# Side-chain changes in a nanobody against a putative MerR family regulator

The site on this putative MerR family transcriptional regulator from the Terrabacteria group posed a mixed chemical problem. Its largely helical surface placed leucine and methionine side chains, which suit nonpolar partners, beside charged groups and exposed backbone, which need water or well-placed hydrogen bonds. All structures and binding effects below were computed and would need experimental confirmation.

Target sequence: MSIQEVSDLMGISSYTLRYYEKIGLLSFVRRDAHGVRQFEPEDLLTLNTVRCLKETGMPLKEIKHYLTLIQEGMASA

Starting nanobody: QVQLQESGGGLVQPGGSLRLSCIASGRTDSINVVGWFRQVPGKERTFVSGINWERGATYYVNSVKGRFTISRDRAKNTVYLQMNSLKPEDTAVYYCAALLFGSPREYWGQGTQVTVSS

Structure prediction before any mutation:
């Protein structure tokens, strides 16, 4: 699914999603054969986690670090 | 926390229709997104369709576009999946799942069997 489809479904503005992309927060999102980011349904869970952490006041840099740790753990499953 | 209960599965012939329901209880005021997934034995659970609870925006995977319609009734805390023009490849256990504001985990129902055979 595209950034706009994720924006519509999750209620996260496309401006916010593009900012997350700019600062490297969306590195967990895979790319297709043409290098275009394609969101998978499991990425929505990760975005929901980002929203939850942001609401607690966690700085985006710490959220990015946390996502790196989760994704390393999820890859071992 | 939220509990989800699916219903409406059954046996239907190809070309037939079924309507699945997913009733939510508990912290239903925190629901952000509800989705339908399906699983064939021995395979991973796969996404089918999703709906934003408040805004009603929908998404469908290509294999069900034009055949399936997701909707919600916020007054009844229920999400529906209307499945038309059913094919044998739609045979699976169907699960509803929810993402909540304020919780990083996903919540799942128990599943309902849909069988499409001639």
């Amino acid at each position: 699914m595209s950034i706009q489809e994720v924006s519509d479904l999750m209620g996260i503005s496309s401006y916010t999603l593009r900012y997350y992309e700019k600062i490297g927060l969306l590195s967990f999102v895979r790319r297709d054969a043409h290098g275009v980011r394609q969101f998978e349904p499991e990425d929505l869970l990760t975005l929901n986690t980002v929203r939850c952490l942001k609401e607690t006041g966690m700085p985006l840099k710490e959220i990015k670090h946390y996502l790196t740790l989760i994704q390393e753990g999820m890859a071992s499953a | 926390q939220v509990q989800l209960q699916e219903s409406g599965g059954g046996l239907v012939q190809p070309g037939g229709s079924l309507r699945l329901s997913c009733i939510a209880s508990g912290r239903t005021d925190s629901i952000n997104v509800v989705g339908w997934f399906r699983q064939v034995p021995g395979k991973e659970r796969t996404f089918v369709s999703g709906i934003n609870w408040e805004r009603g925006a929908t998404y469908y995977v290509n294999s069900v576009k034009g055949r399936f319609t997701i909707s919600r009734d916020r007054a009844k805390n229920t999400v529906y999946l209307q499945m038309n023009s059913l094919k044998p490849e739609d045979t699976a256990v169907y699960y509803c799942a929810a993402l909540l504001f304020g919780s990083p985990r996903e919540y799942w129902g128990q599943g309902t069997q849909v069988t499409v055979s001639s």

Residues were numbered sequentially along each chain, without an antibody numbering scheme. All changes were in the binder, and each mutant was made from and compared with the running best, initially the starting nanobody.

1. Introducing N to K at position 32, Y to E at position 59 and S to G at position 103 sharply lowered predicted affinity. Binder N32 (CDR1) had hydrogen-bonded to the backbone of target M10, Y59 (CDR2) had rested against target M1 and E5, and S103 (CDR3) had bonded through its backbone to target N48. No reliable complex emerged. A carboxylate near target E5 may have been repelled, but no change was isolated.

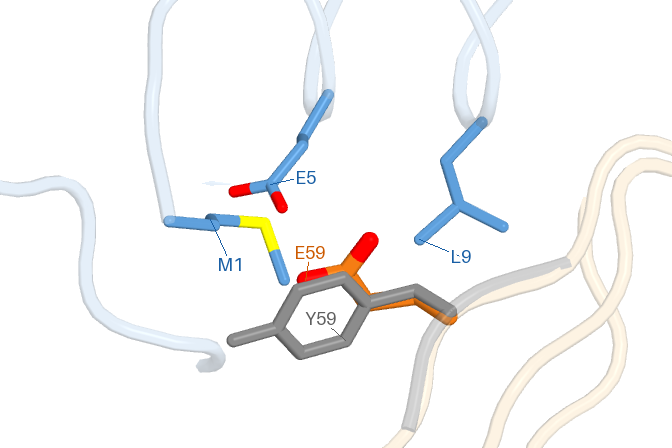
Y to E at position 59, overlaid on the earlier pose near target M1, E5 and L9, with the old side chain gray, the new one orange and target residues blue. Only one of the repeated predictions is pictured each time, with dashes for its possible hydrogen bonds; the text follows the consensus of the predictions, so the two can differ.

2. With Y to L at position 59, the binder was predicted to bind less well. Leucine kept the contacts with target M1 and E5 and added L9, so lost partners did not explain the decline. A broad aromatic ring may have covered this patch better than a branched chain.

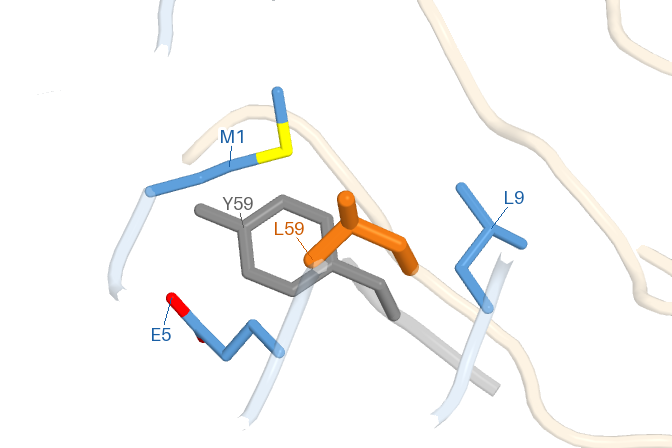
Y to L at position 59, with target M1, E5 and L9.

3. When edited by N to I at position 52, L to H at position 100 and E to M at position 106, the binder was expected to bind far less strongly. N52 (CDR2) had lain against target L9 and hydrogen-bonded to its backbone, which an isoleucine side chain cannot do. In CDR3, L100 had grazed target N48 and E106 had contacted target L45. The mutant could not be placed with confidence.

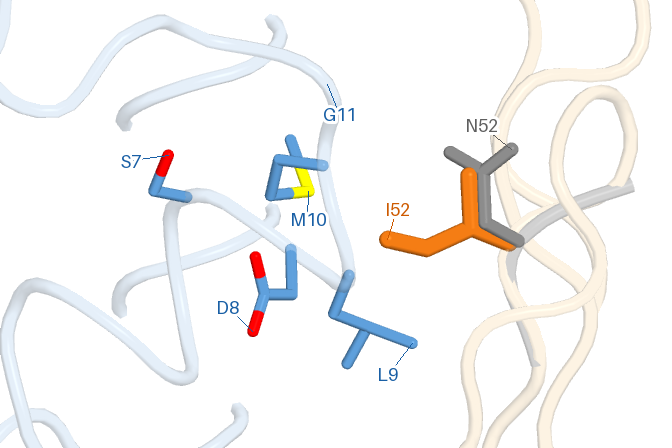
N to I at position 52, overlaid on the earlier pose near target D8, L9 and M10.

4. The next mutant carried Y to W at position 59 and S to E at position 103. Predicted binding was about the same, and neither change was retained. Tryptophan preserved the aromatic contact with target M1 and E5, and the bond to target N48 survived, being made by the binder's backbone. Target L9 lost its packing with binder N52 but gained framework residue F47.

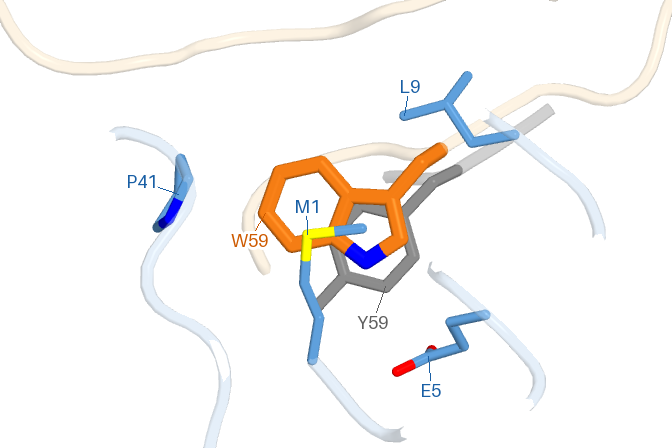
Y to W at position 59, with target M1, E5, L9 and P41.

5. Introducing R to A at position 105 left predicted affinity essentially unchanged, and the running best stood. This CDR3 arginine had no persistent target contact, and alanine only brushed target L45, suggesting that the charge contributed little.

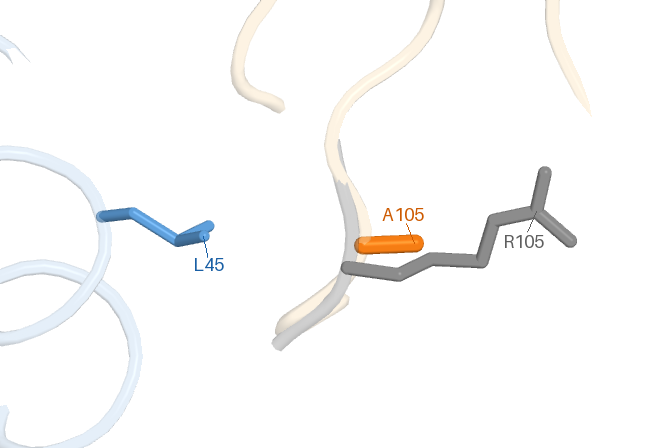
R to A at position 105, with target L45.

6. With V to Y at position 33, N to W at position 52 and E to Y at position 106, modelled binding was much poorer. No dependable pose was found. Binder V33 (CDR1) and N52 had both pressed against target L9, with V33 also meeting M10, so two large rings may have crowded that spot. The effect of replacing E106, beside target L45, could not be separated.

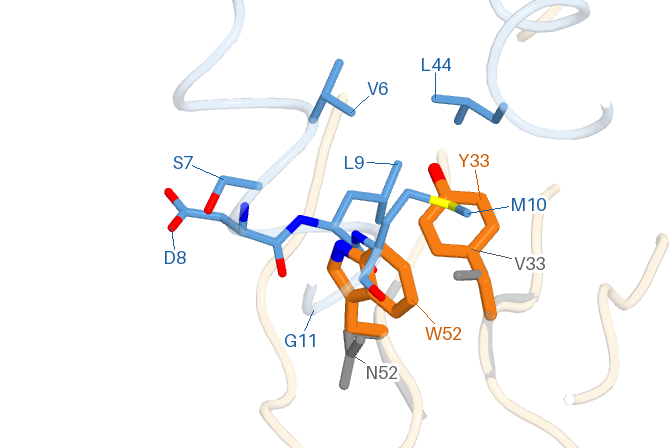
N to W at position 52 and V to Y at position 33, overlaid on the earlier pose near target D8, L9 and M10.

7. Edited by I to Y at position 51, N to F at position 52 and Y to K at position 59, the binder was expected to bind far more weakly. Its placement became uncertain. I51 (CDR2) had only skimmed target L9, but the other changes removed both the amide that bonded to that residue's backbone and the ring over target M1 and E5.

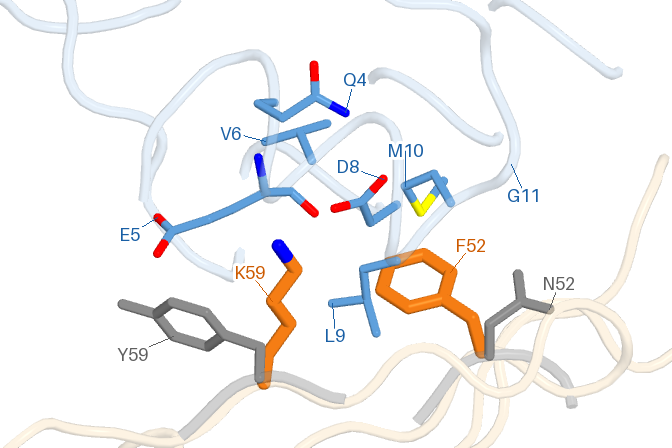
N to F at position 52 and Y to K at position 59, overlaid on the earlier pose near target E5, D8 and L9.

8. Another mutant combined Y to T at position 59, S to N at position 103 and E to Y at position 106. The combination hurt predicted binding. Binder T59 reached target M1 and L9 but not E5, and L99 (CDR3) lost target M10. N103 kept the bond to target N48, while Y106 stayed on target L45 and bonded to the P41 backbone. That added bond apparently did not offset the losses.

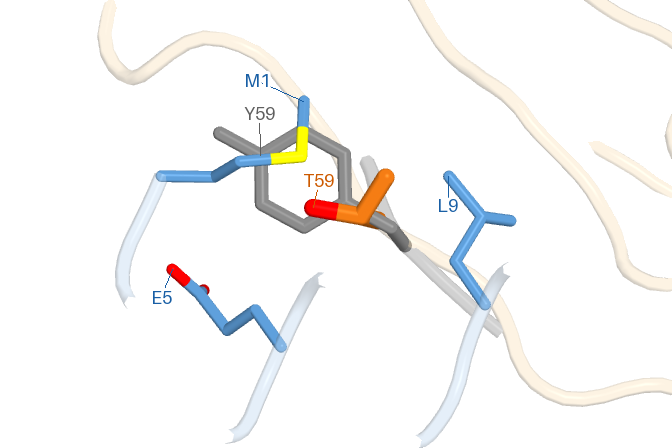
Y to T at position 59, with target M1, E5 and L9.

9. Introducing R to I at position 55 and Y to A at position 59 lowered predicted affinity. Binder R55 (CDR2) had formed a salt bridge and a hydrogen bond with target D8, whereas isoleucine made no lasting contact. Alanine was too short to do more than graze target M1 and L9, and binder N32 lost its bond to target M10. Either change could have contributed.

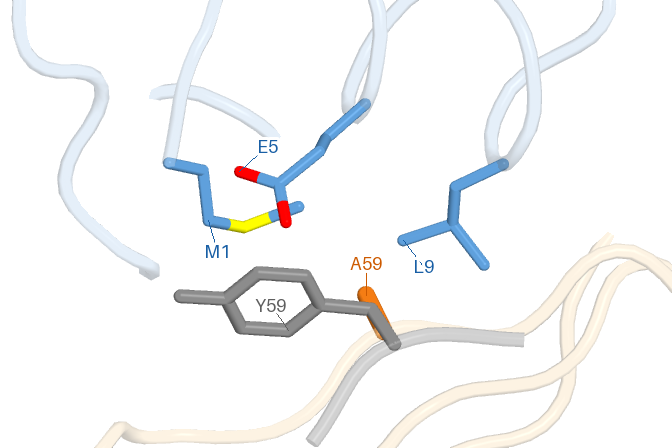
Y to A at position 59, with target M1, E5 and L9.

10. With R to Q at position 55 and S to F at position 103, the binder was predicted to bind better, and this mutant became the running best. Glutamine gave up the interactions with target D8, so the salt bridge appeared dispensable. F103 kept the backbone bond to target N48. Binder N32 gained a hydrogen bond to target R51 and F47 reached target M1, while L99 lost target M10 and N48. These shifts did not clearly explain the gain.

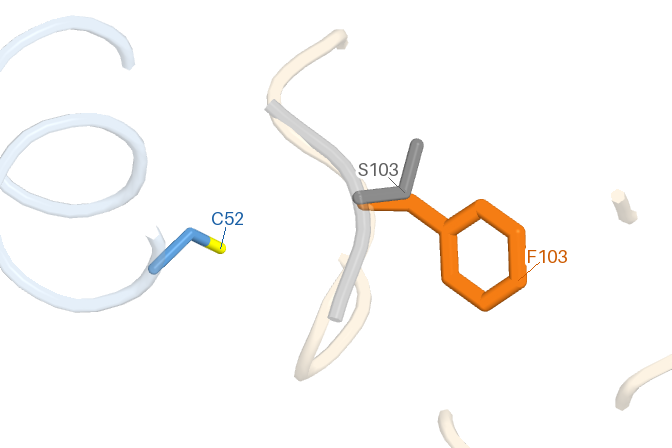
S to F at position 103, with target C52.

11. After N to Y at position 32, A to V at position 57 and Y to G at position 59, the binder was expected to bind less strongly. Y32 kept the bond to target M10 and lay against M10 and R51, but no longer hydrogen-bonded to R51. V57 (CDR2) still met target D8, while G59 lost target M1 and E5. Binder K65 gained a salt bridge to target E5, but V33 and N52 lost packing on target M10 and L9, respectively. Removing the ring at position 59 was again a plausible cause.

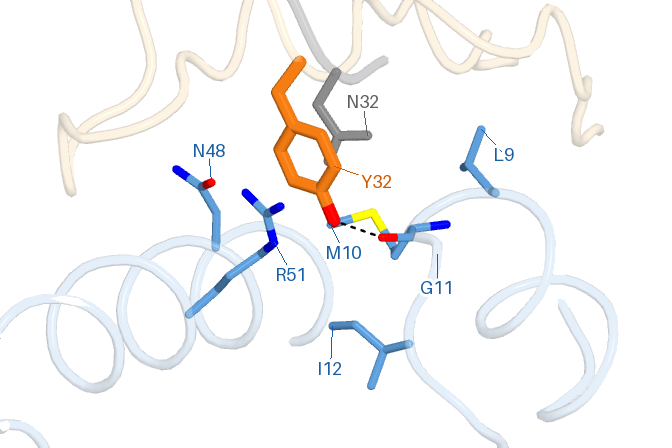
N to Y at position 32, with target M10, N48 and R51.

12. The next mutant carried G to Y at position 50. It helped predicted binding and became the running best. This CDR2 glycine had scarcely reached target L9, whereas tyrosine packed against target L9, P41 and L44 and hydrogen-bonded to the P41 backbone. The ring probably filled vacant nonpolar space while its hydroxyl found a polar partner. Binder Y59 also gained target L9, although V33 lost it and F47 lost target M1.

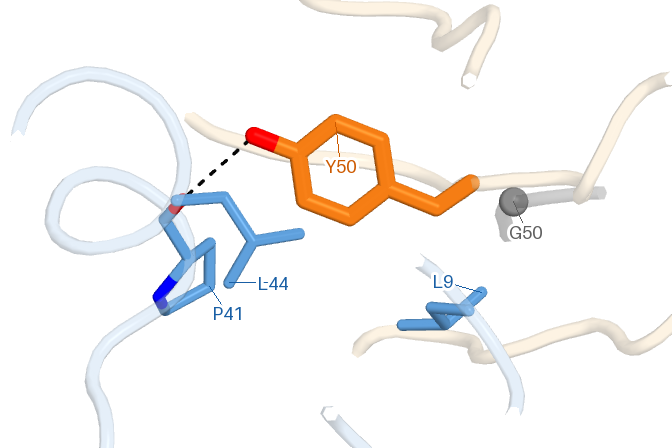
G to Y at position 50, with target L9, P41 and L44.

13. Introducing Q to H at position 55, R to A at position 105 and E to T at position 106 raised predicted affinity, and all three were carried forward. H55 had no stable contact, A105 only brushed target N48, and T106 stayed against target L45. Binder L99 regained target N48, and framework W108 reached L45. A smaller, uncharged residue at position 106 may have suited that leucine, but the changes were not separated.

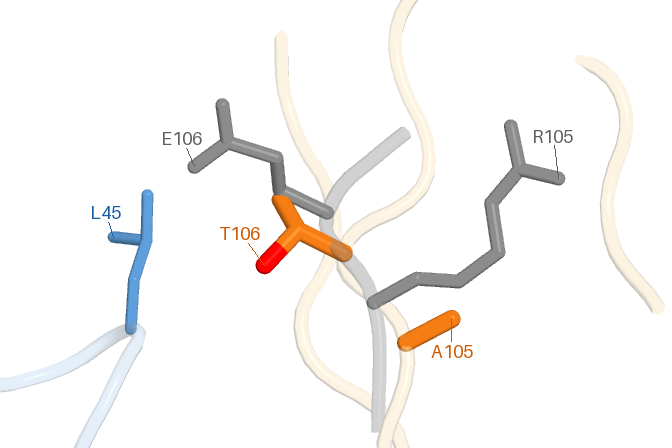
E to T at position 106 and R to A at position 105, with target L45.

14. With P to Y at position 104, predicted binding was far worse. Like the CDR3 proline, tyrosine contacted target T49 and C52 and bonded to T49 through its backbone, so the contacts did not explain the result. Proline may have held the loop in a favorable shape.

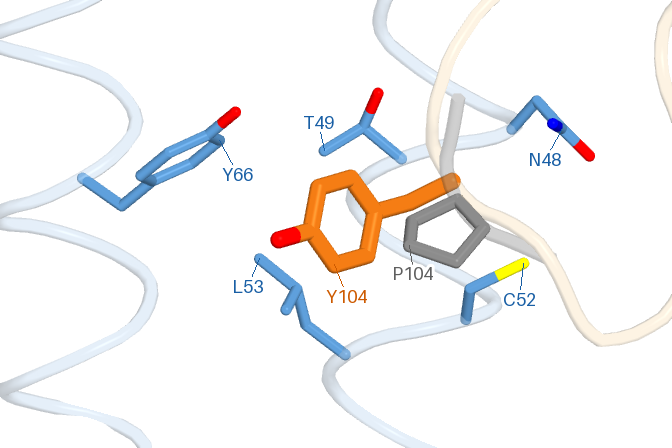
P to Y at position 104, with target N48, T49 and C52.

15. Edited by N to M at position 52, the binder was expected to bind much less strongly. This change alone left no credible pose. Like the isoleucine, tryptophan and phenylalanine tried earlier, methionine lacked the small amide that bonded to the backbone of target L9, suggesting that this position needed both compactness and polarity.

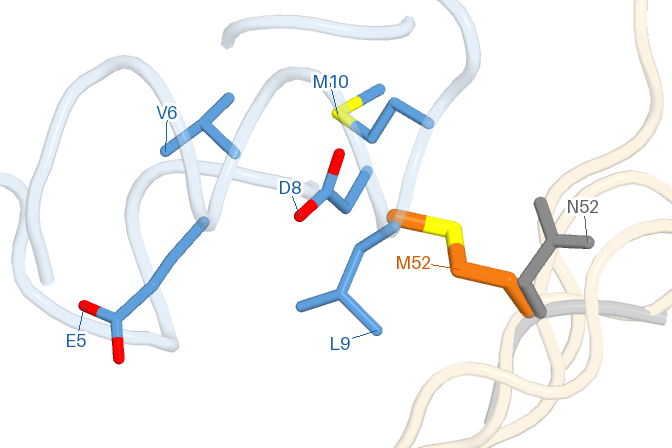
N to M at position 52, overlaid on the earlier pose near target D8, L9 and M10.

16. A further mutant combined Y to L at position 59 with L to R at position 99. The pair severely hurt predicted binding, and no reliable complex formed in the model. Binder L99 had sat against target L44, L45 and N48, a largely nonpolar setting probably ill suited to a charge. Leucine at position 59, replacing the ring over target M1, E5 and L9, had already been unfavorable alone.

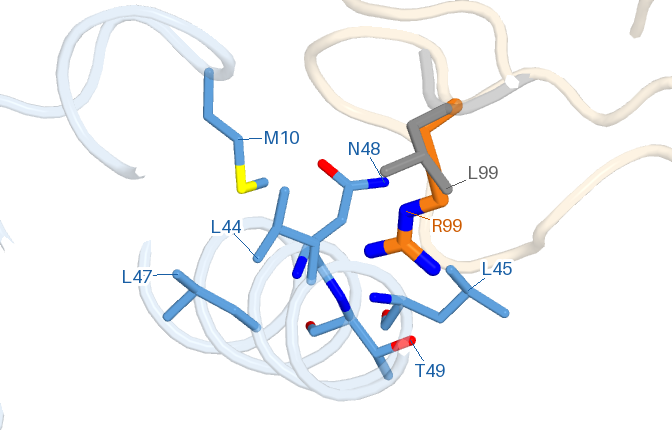
L to R at position 99, overlaid on the earlier pose near target L44, L45 and N48.

17. Introducing F to L at position 101 and P to G at position 104 greatly lowered predicted affinity. The pose became uncertain. Binder F101 (CDR3) had lain against target R51, where an aromatic face can engage the arginine's charge, and P104 had met target T49 and C52. Losing the ring, loosening the loop or both may have been responsible.

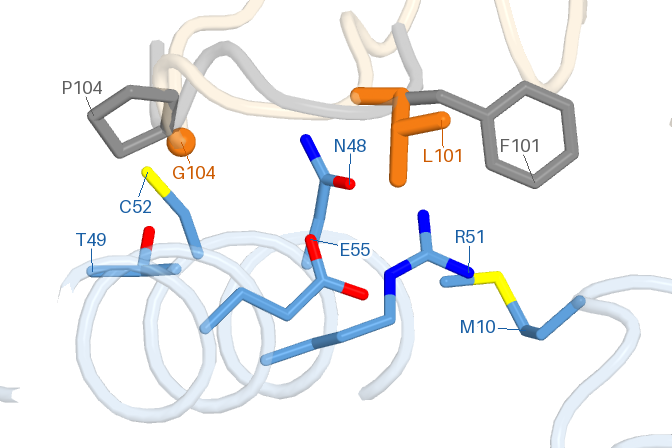
P to G at position 104 and F to L at position 101, with target T49, R51 and C52.

18. With V to P at position 33 and Y to R at position 59, modelled binding was much weaker, without a trustworthy pose. Proline may have distorted CDR1 where valine had met target M10, and arginine removed the ring over target M1, E5 and L9. Neither effect was isolated.

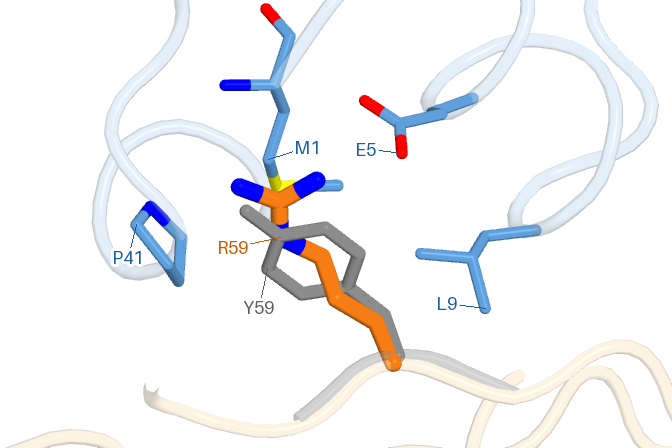
Y to R at position 59, overlaid on the earlier pose near target M1, E5 and L9.

Mutant 13 was the best design overall. It differed from the start by Y50, H55, F103, A105 and T106, had a confidently modelled interface, and was predicted to bind far better.

Final sequence: QVQLQESGGGLVQPGGSLRLSCIASGRTDSINVVGWFRQVPGKERTFVSYINWEHGATYYVNSVKGRFTISRDRAKNTVYLQMNSLKPEDTAVYYCAALLFGFPATYWGQGTQVTVSS

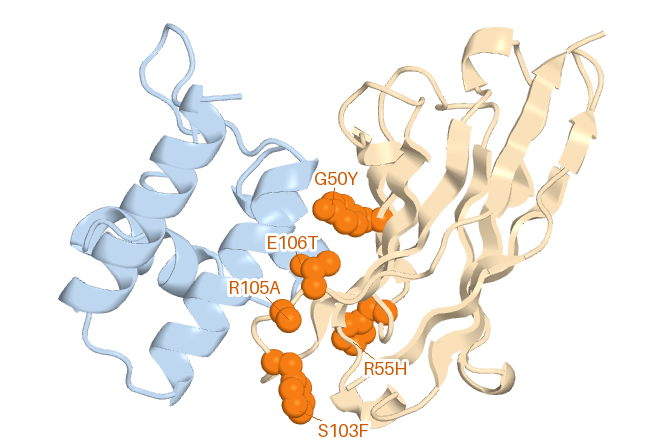
The final complex, with the target pale blue, the binder pale orange and side chains that differ from the start as orange spheres.

For this target, the predictions favored nonpolar coverage combined with hydrogen bonds to exposed backbone. In CDR2, that meant tyrosine at position 50 against target L9, P41 and L44, asparagine at position 52 for the L9 backbone, and an aromatic ring at position 59 over target M1, E5 and L9. Binder N32 and V33 covered target M10. In CDR3, the favored design kept L99 against target L44 and L45, F101 against target R51 and P104 against target T49 and C52, although positions 99 and 101 were never changed alone. Position 103 bonded through its backbone and accepted varied side chains, and the charges at positions 55, 105 and 106 appeared unnecessary. The predictions argued against hydrophobic replacements for N52, nonaromatic residues at position 59, loss of P104 and, less certainly, a charge at position 99.